# Nanobody recognition of the sulfur oxidation protein DsrF

The target was the intracellular sulfur oxidation protein DsrF from Oceanospirillales.

Target sequence: MASLCILSSHTPYGSTLVRDGIETLLVAASYDLDTALVALGPGILQLLKEQAPDALPGKNTSSMLMALELYGVESVYVCQEDLHEYGLTCEDLLIETKAIARSELAGLLSSFDHVLNF

Starting nanobody, numbered sequentially along the chain: QVQLQESGGGLEQPGGSLRLSCATSGVSLRFDEIGWYRQAPGKQRELVATFIHGNVAKYADFVEGRFTISRDNAKNTVYLQMNGLRPEDTAVYYCHAEKSSSWSGEINNYWGQGTQVTVSS

Predicted complex (target, then binder):
Amino acid sequence: MASLCILSSHTPYGSTLVRDGIETLLVAASYDLDTALVALGPGILQLLKEQAPDALPGKNTSSMLMALELYGVESVYVCQEDLHEYGLTCEDLLIETKAIARSELAGLLSSFDHVLNF
Amino acid sequence: QVQLQESGGGLEQPGGSLRLSCATSGVSLRFDEIGWYRQAPGKQRELVATFIHGNVAKYADFVEGRFTISRDNAKNTVYLQMNGLRPEDTAVYYCHAEKSSSWSGEINNYWGQGTQVTVSS
């Protein structure tokens, strides 16, 4: 079974990169690929629980993130050091994630057949 | 179903070498951890060496640099090169893999049937 990781490293604000990455992930999962999302740096911000009024682009992305399990995405990883730099824990995030150390990222990424950076 | 099949055990003299192999098969072979445990008669099963997230090796203190874990992803096989064998290394060696998903919180553990390593004294 082919495997695909979406590596999301850009802010969800001011561009469509984050949305494009999540859409790619959902399409790949719908074709039964072994899929995961890895969020780094500003890409972690897409995972924050909603704290603002509706009608923002981030809300649309949040709905897609909550659908990841339904589409068969196996795991969502976040860089532990980046979480700490934002003062966050996994409990602050919209969906269930696995925290992974920065030193372990290269090993994780190399375990996938394909990695796409958004 | 995930299956783990060990091979390469046997009888050796102190100071000798053995190479253990663990062939993995099944679906979804990307594991959170994969490696080796051992169990001597009358003792609890203990970690020997494992890969964390595919490529980061961790070793038990008693290994003291004598064993090396490695893998061949094309063959879905994990190896344990055992050098400088001692009588206290006599045990059944088990391949172990661990896998979880973000959503359920359930951790699945997979074990092989084990391969005997005997180091004569």

All structures and changes in binding described here were computed, not measured.

## W103K

The nanobody's Trp103, in CDR3, lay against the target's Leu68, Glu69, Val73, Glu74, Val76 and Ile95, and hydrogen-bonded to the backbone of Val73 and Glu74. Replacing it with lysine gave a poorer predicted binder, with no dependable placement on the target. Despite the glutamates nearby, a flexible, charged chain probably could not replace a broad ring on this largely nonpolar patch.

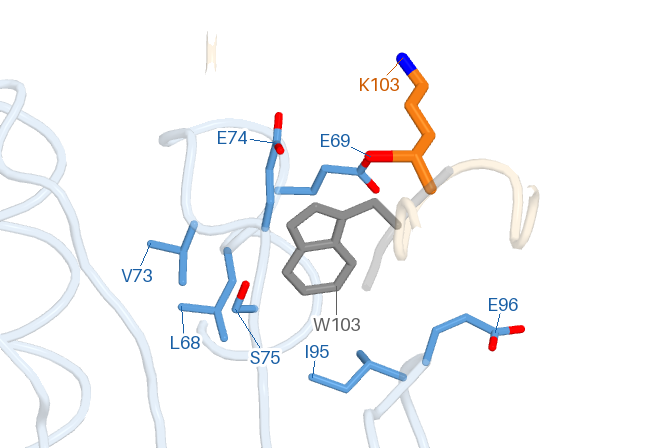
W103K near the target's Leu68, Glu69, Val73 and Ile95, with the old side chain gray, the new one orange and target residues blue. The close-ups each come from a single predicted structure, whose polar contacts are dashed; the text follows the consensus of the predictions, so the two can differ.

## S28T and H53F

Ser28, in CDR1, only grazed the target's Asp34 and Glu74. His53, in CDR2, rested on the target's Ile100, Glu104 and Leu108, with a main-chain hydrogen bond to Leu108. With threonine and phenylalanine in their places, predicted binding was about the same, and the starting design remained the template, the basis for the next variant. Phe53 reproduced the histidine's contacts, Thr28 made no lasting ones, and the nanobody's Ser101 left the target's Glu74.

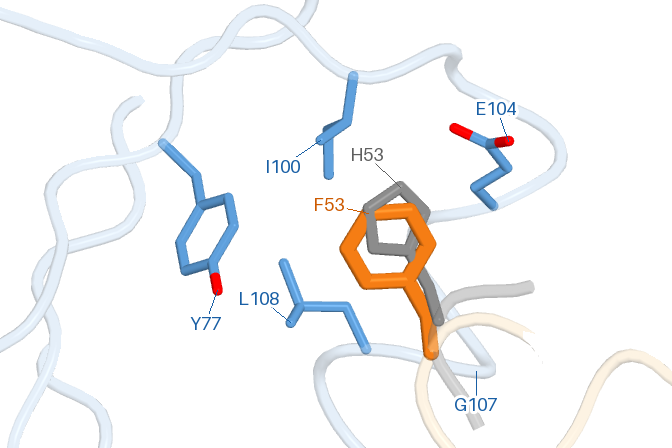
H53F beside the target's Tyr77, Ile100, Glu104 and Leu108.

## S100R and S102R

Both of these CDR3 serines became arginine. Ser100 had hydrogen-bonded to the target's Lys98, while Ser102 had fitted against its Ser75 and formed hydrogen bonds along the stretch from Glu74 to Val76. The variant was less likely to bind, by the model, and its position was uncertain. Crowding of the close backbone approach or repulsion from Lys98 could have been responsible.

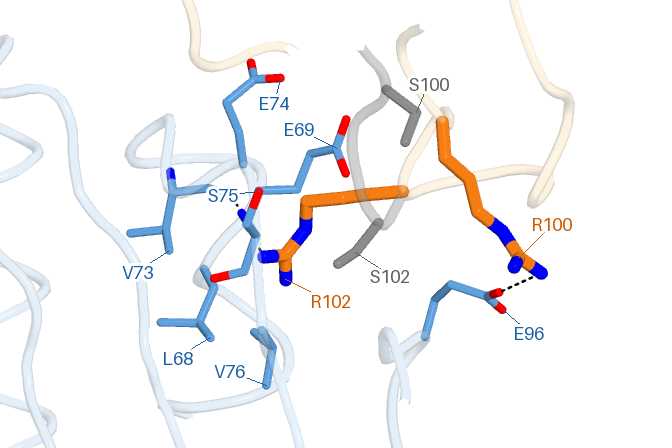
S100R and S102R with the target's Glu69, Glu74, Ser75 and Val76.

## S101D

Ser101, in CDR3, leaned on the target's Glu74. Aspartate here left predicted binding essentially unchanged and was not kept. Asp101 had no stable partner, plausibly because like charges repel. The nanobody's Ser102 lost backbone hydrogen bonds to Glu74 and Ser75, while its Arg30 traded packing for hydrogen bonding at the target's Ser111, which may have compensated.

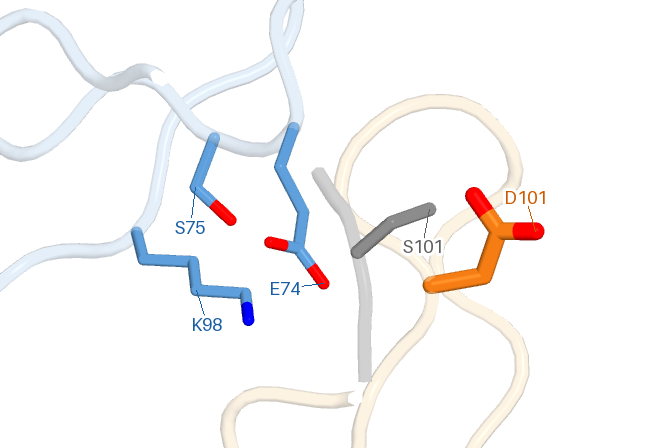
S101D near the target's Glu74, Ser75 and Lys98.

## S28G

This mutation removed the side chain of Ser28, which brushed the target's Asp34 and Glu74. The variant was about as likely to bind as the template, by the model, and the template stood. Gly28 made no persistent contact, suggesting that the serine contributed little in this pose.

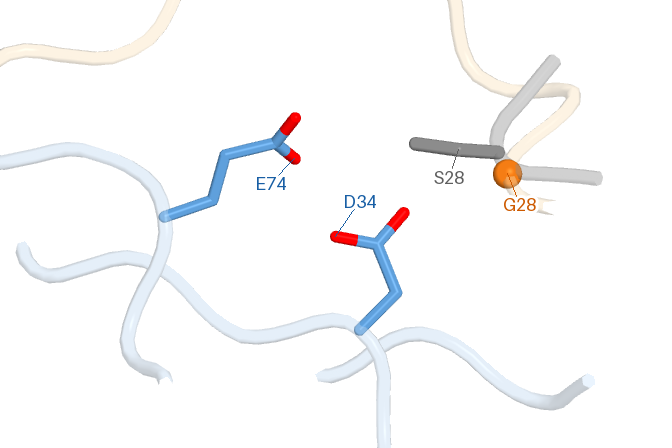
S28G near the target's Asp34 and Glu74.

## R30H and W103K

Arg30, in CDR1, formed salt bridges with the target's Asp34 and Glu74 and lay against Ser111 and Phe112. It became histidine, while Trp103, on the target patch around Leu68 and Ile95, became lysine. The result was a poorer predicted binder without a well-defined complex. Histidine lacks arginine's reach and is mostly uncharged, but W103K had been harmful alone, so the cost of R30H remained unknown.

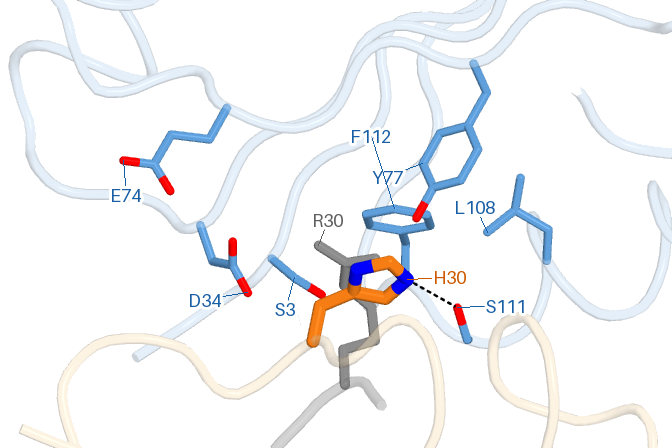
R30H among the target's Asp34, Glu74, Ser111 and Phe112.

## S102R

Here Ser102, hydrogen-bonded along the target's Glu74 to Val76, was the only residue changed to arginine. By the model, the variant was less likely to bind. No reliable pose emerged, which suggested that a long side chain could not fit where the two backbones met. The earlier double arginine variant thus said little about position 100.

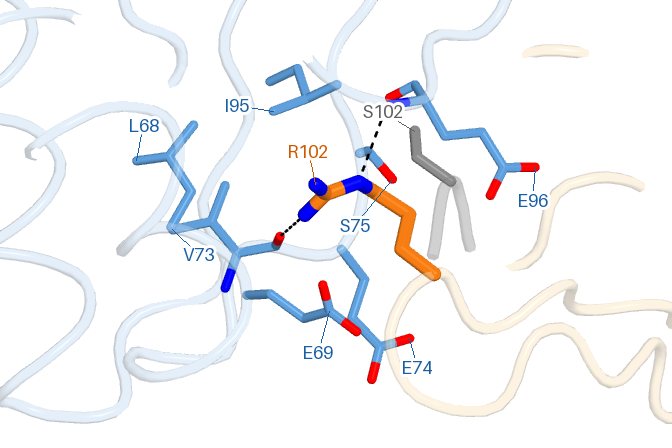
S102R near the target's Glu69, Glu74, Ser75 and Glu96.

## S28M

Methionine replaced Ser28, at the fringe of the target's Asp34 and Glu74. This made a poorer predicted binder that could not be placed with confidence. Since glycine had been tolerated, loss of the hydroxyl was an unlikely cause. A long nonpolar chain may have been awkward beside the acidic groups.

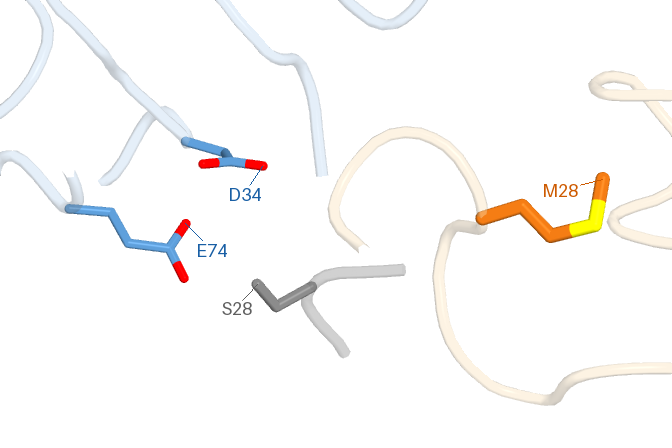
S28M near the target's Asp34 and Glu74, with the variant laid onto the template's pose.

## S101R and W103R

Arginine replaced both Ser101, which touched the target's Glu74, and Trp103, which covered the neighboring hydrophobic patch. The variant was less likely to bind, by the model, and had no settled orientation. As with W103K, positive charge apparently could not make up for the missing ring, although the effect of Arg101 was not isolated.

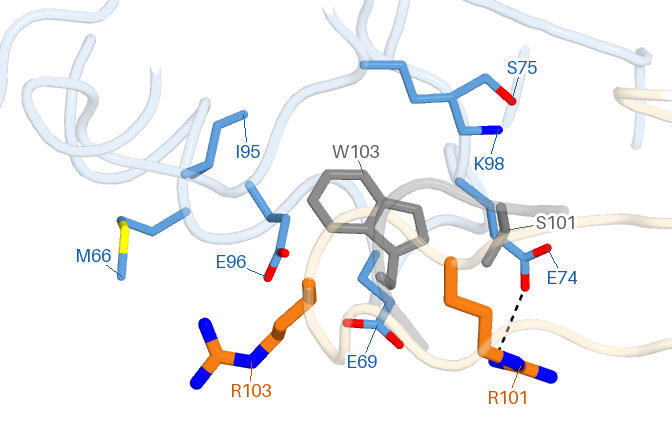
S101R and W103R near the target's Glu69, Glu74, Ile95 and Glu96.

## R30P and S102I

Proline replaced Arg30, the partner of the target's Asp34 and Glu74, and isoleucine replaced Ser102, beside the target's Ser75 and Val76. Together they yielded a poorer predicted binder whose docking was uncertain. Proline cannot form salt bridges, and branched isoleucine may have obstructed the backbone pairing. Either could account for the decline.

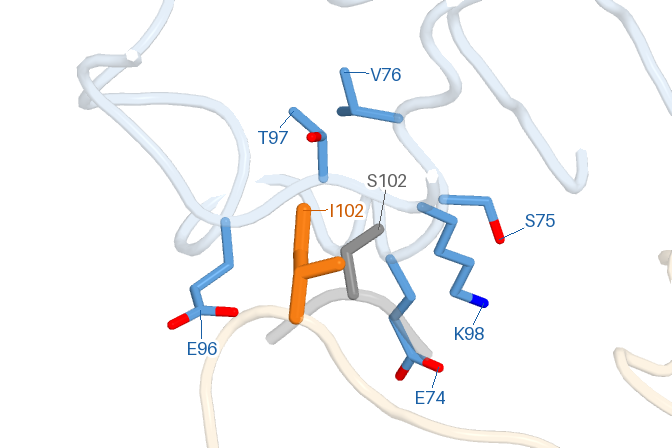
S102I beside the target's Glu74, Ser75, Val76 and Thr97.

## K99S

Lys99, in CDR3, formed a salt bridge with the target's Glu74. Shortening it to serine made the nanobody less likely to bind, by the model, and left no convincing pose. Serine has neither the charge nor the length for that pairing, which probably helped to position the loop in this template.

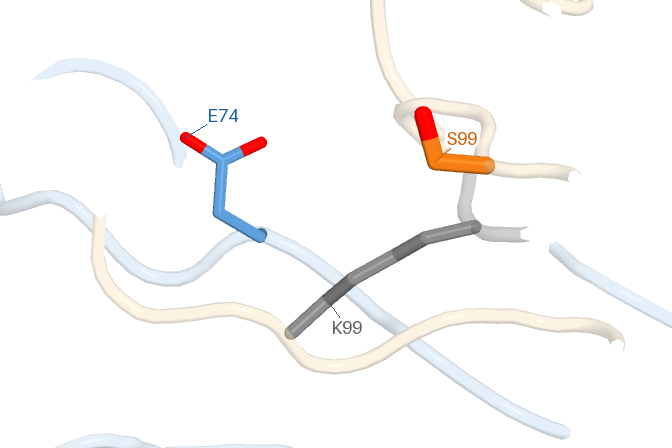
K99S and the target's Glu74.

## H53F

His53, resting on the target's Ile100, Glu104 and Leu108, became phenylalanine, this time alone. The variant was a better predicted binder and became the template.

Phe53 kept those neighbors and added the target's Tyr77 and Gly107, though the main-chain bond to Leu108 disappeared. In CDR3, Ser102 gained contact with the target's Thr97, while Ser102 and Trp103 loosened their hold on Glu74. A nonpolar ring probably suited the hydrophobic surface between strand and helix better than imidazole. The contacts did not explain why no benefit had appeared alongside S28T.

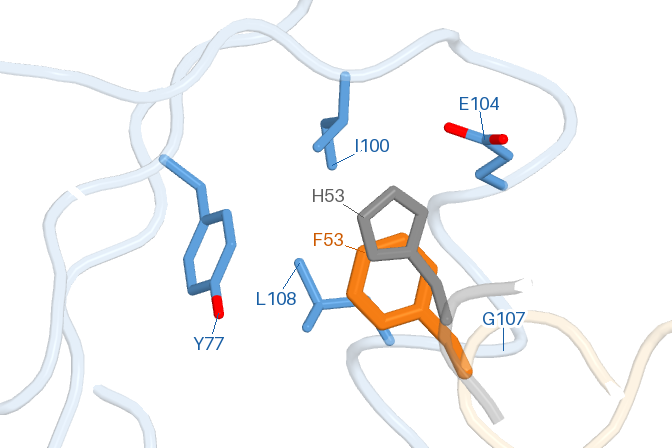
H53F among the target's Tyr77, Ile100, Glu104, Gly107 and Leu108.

## R30M and F53Y

Methionine replaced Arg30, which bridged the target's Asp34 and Glu74, and tyrosine replaced Phe53, seated against the target's Tyr77, Ile100 and Leu108. This was a far poorer predicted binder, with no trustworthy pose. Methionine removed the charge, and tyrosine may have forced a hydroxyl into a snug nonpolar site. Their shares of the loss could not be separated.

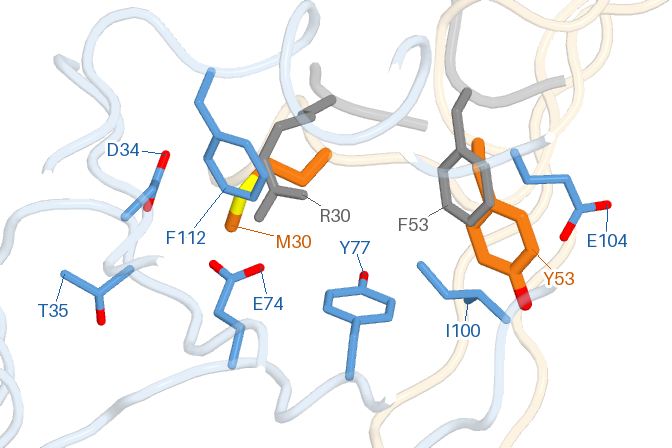
R30M and F53Y with the target's Asp34, Glu74, Tyr77 and Ile100.

## S28P and D32Y

In the current template, Ser28 hydrogen-bonded to the target's Asp34, and Asp32, also in CDR1, formed a salt bridge with the target's Lys98. With proline and tyrosine at these positions, the nanobody was less likely to bind, by the model.

Neither new residue held a contact. The nanobody's Arg30 gained hydrogen bonds to the target's Ser3 and Ser111, and its Phe31 reached Asp34, but Arg30 and Lys99 both lost contacts with the target's Glu74. Polar links seemed to have been given up without adequate replacement.

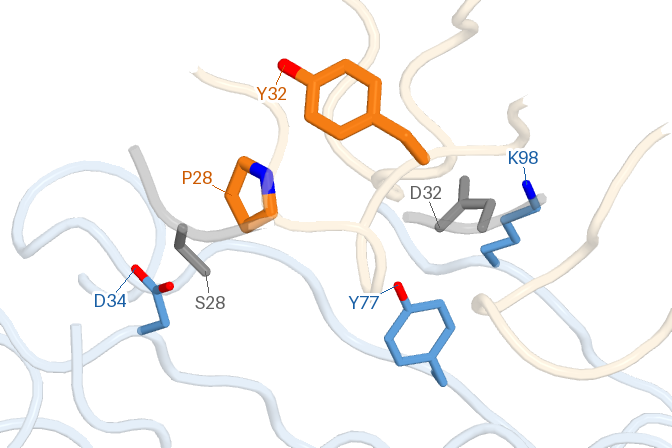
S28P and D32Y near the target's Asp34, Tyr77 and Lys98.

## F31N and S101N

Phe31, in CDR1, had no regular contact with the target, and Ser101 touched the target's Glu74. Both became asparagine. The variant was more likely to bind, by the model, and was adopted as the template.

The pose shifted. Asn31 hydrogen-bonded to the target's Asp34, Tyr77 and Lys98 and to the backbone of Thr35, and rested on Ser75. Asn101 simply kept the contact with Glu74. The nanobody's Arg30 engaged the target's Ser3 and Ser111 but lost its salt bridge to Glu74, Lys99 left Glu74, and Asp32 parted from Lys98. An amide both donates and accepts hydrogen bonds, so Asn31 plausibly suited these polar strand residues, though neither mutation was tested alone.

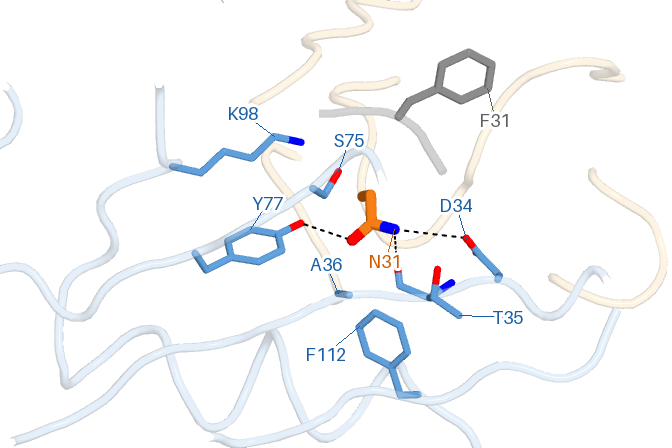
F31N among the target's Asp34, Thr35, Ser75, Tyr77 and Lys98, with the old binder laid onto the new pose.

## D32N and V56N

Asp32 now had no steady partner, and Val56, in CDR2, lay on the target's helix at Glu104 and Gly107. Changing both to asparagine produced a better predicted binder, which became the template.

Asn56 preserved the packing and added a hydrogen bond to the backbone of Glu104, while Asn32 only skimmed the target's Lys98. The nanobody's Ser100 gained a hydrogen bond to Lys98, and its Arg30 lost a salt bridge to the target's Asp113. The added bond to the helix may have helped, as may removing an unpaired charge.

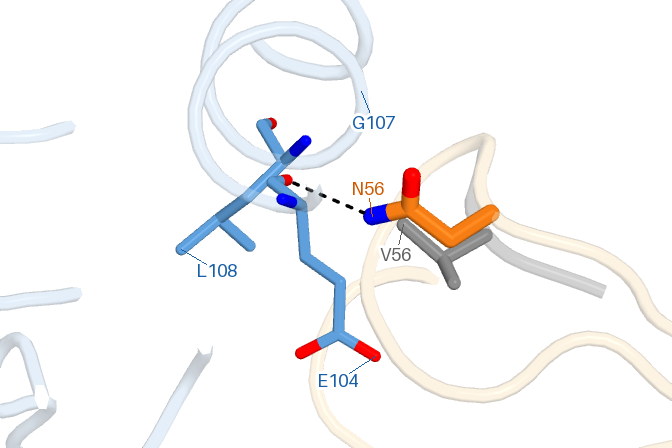
V56N beside the target's Glu104, Gly107 and Leu108.

## The resulting design

The best design carried F31N, D32N, H53F, V56N and S101N. It was a far better predicted binder than the starting nanobody, with a confidently modelled interface.

Final sequence: QVQLQESGGGLEQPGGSLRLSCATSGVSLRNNEIGWYRQAPGKQRELVATFIFGNNAKYADFVEGRFTISRDNAKNTVYLQMNGLRPEDTAVYYCHAEKSNSWSGEINNYWGQGTQVTVSS

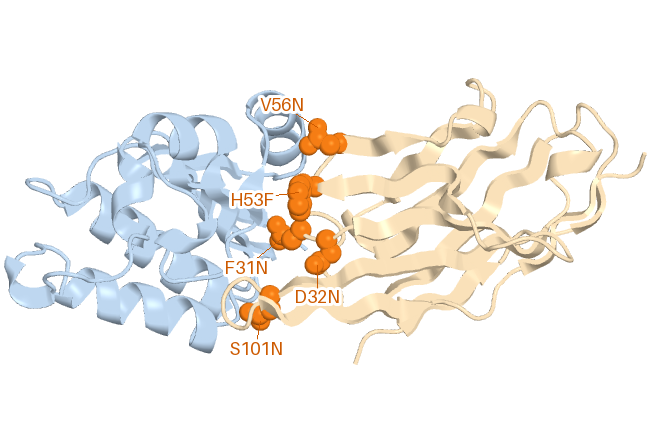
The final complex, with the target pale blue, the nanobody pale orange and side chains that differ from the start as orange spheres.

## What DsrF asks of a binder

The predictions favored aromatic side chains on two largely nonpolar patches: Trp103 against the target's Leu65, Leu68 and Ile95, and Phe53 against its Tyr77, Ile100 and Leu108. They also favored keeping a small serine at 102, where the nanobody's backbone paired with the target's Glu74 and Glu96.

Polar groups completed the modelled interface. The nanobody's Arg30 and Ser28 met the target's Asp34, Asn31 linked Asp34 with Tyr77 and Lys98, and Ser100 also bonded to Lys98. In CDR2, Asn55 and Asn56 held the target's helix between Glu104 and Ser111. The support for asparagine at 31, 32, 56 and 101 came only from paired mutations, as did the case for keeping Arg30.

The predictions disfavored positive charge in place of Trp103, bulk at 102 and methionine at 28. Shortening Lys99 was also unfavorable in the starting pose, although its contact was absent from the final one. Adding arginine or lysine to CDR3 never improved predicted binding, despite the target's nearby glutamates. The better designs kept the aromatic anchors and surrounded them with short, neutral side chains able to form hydrogen bonds.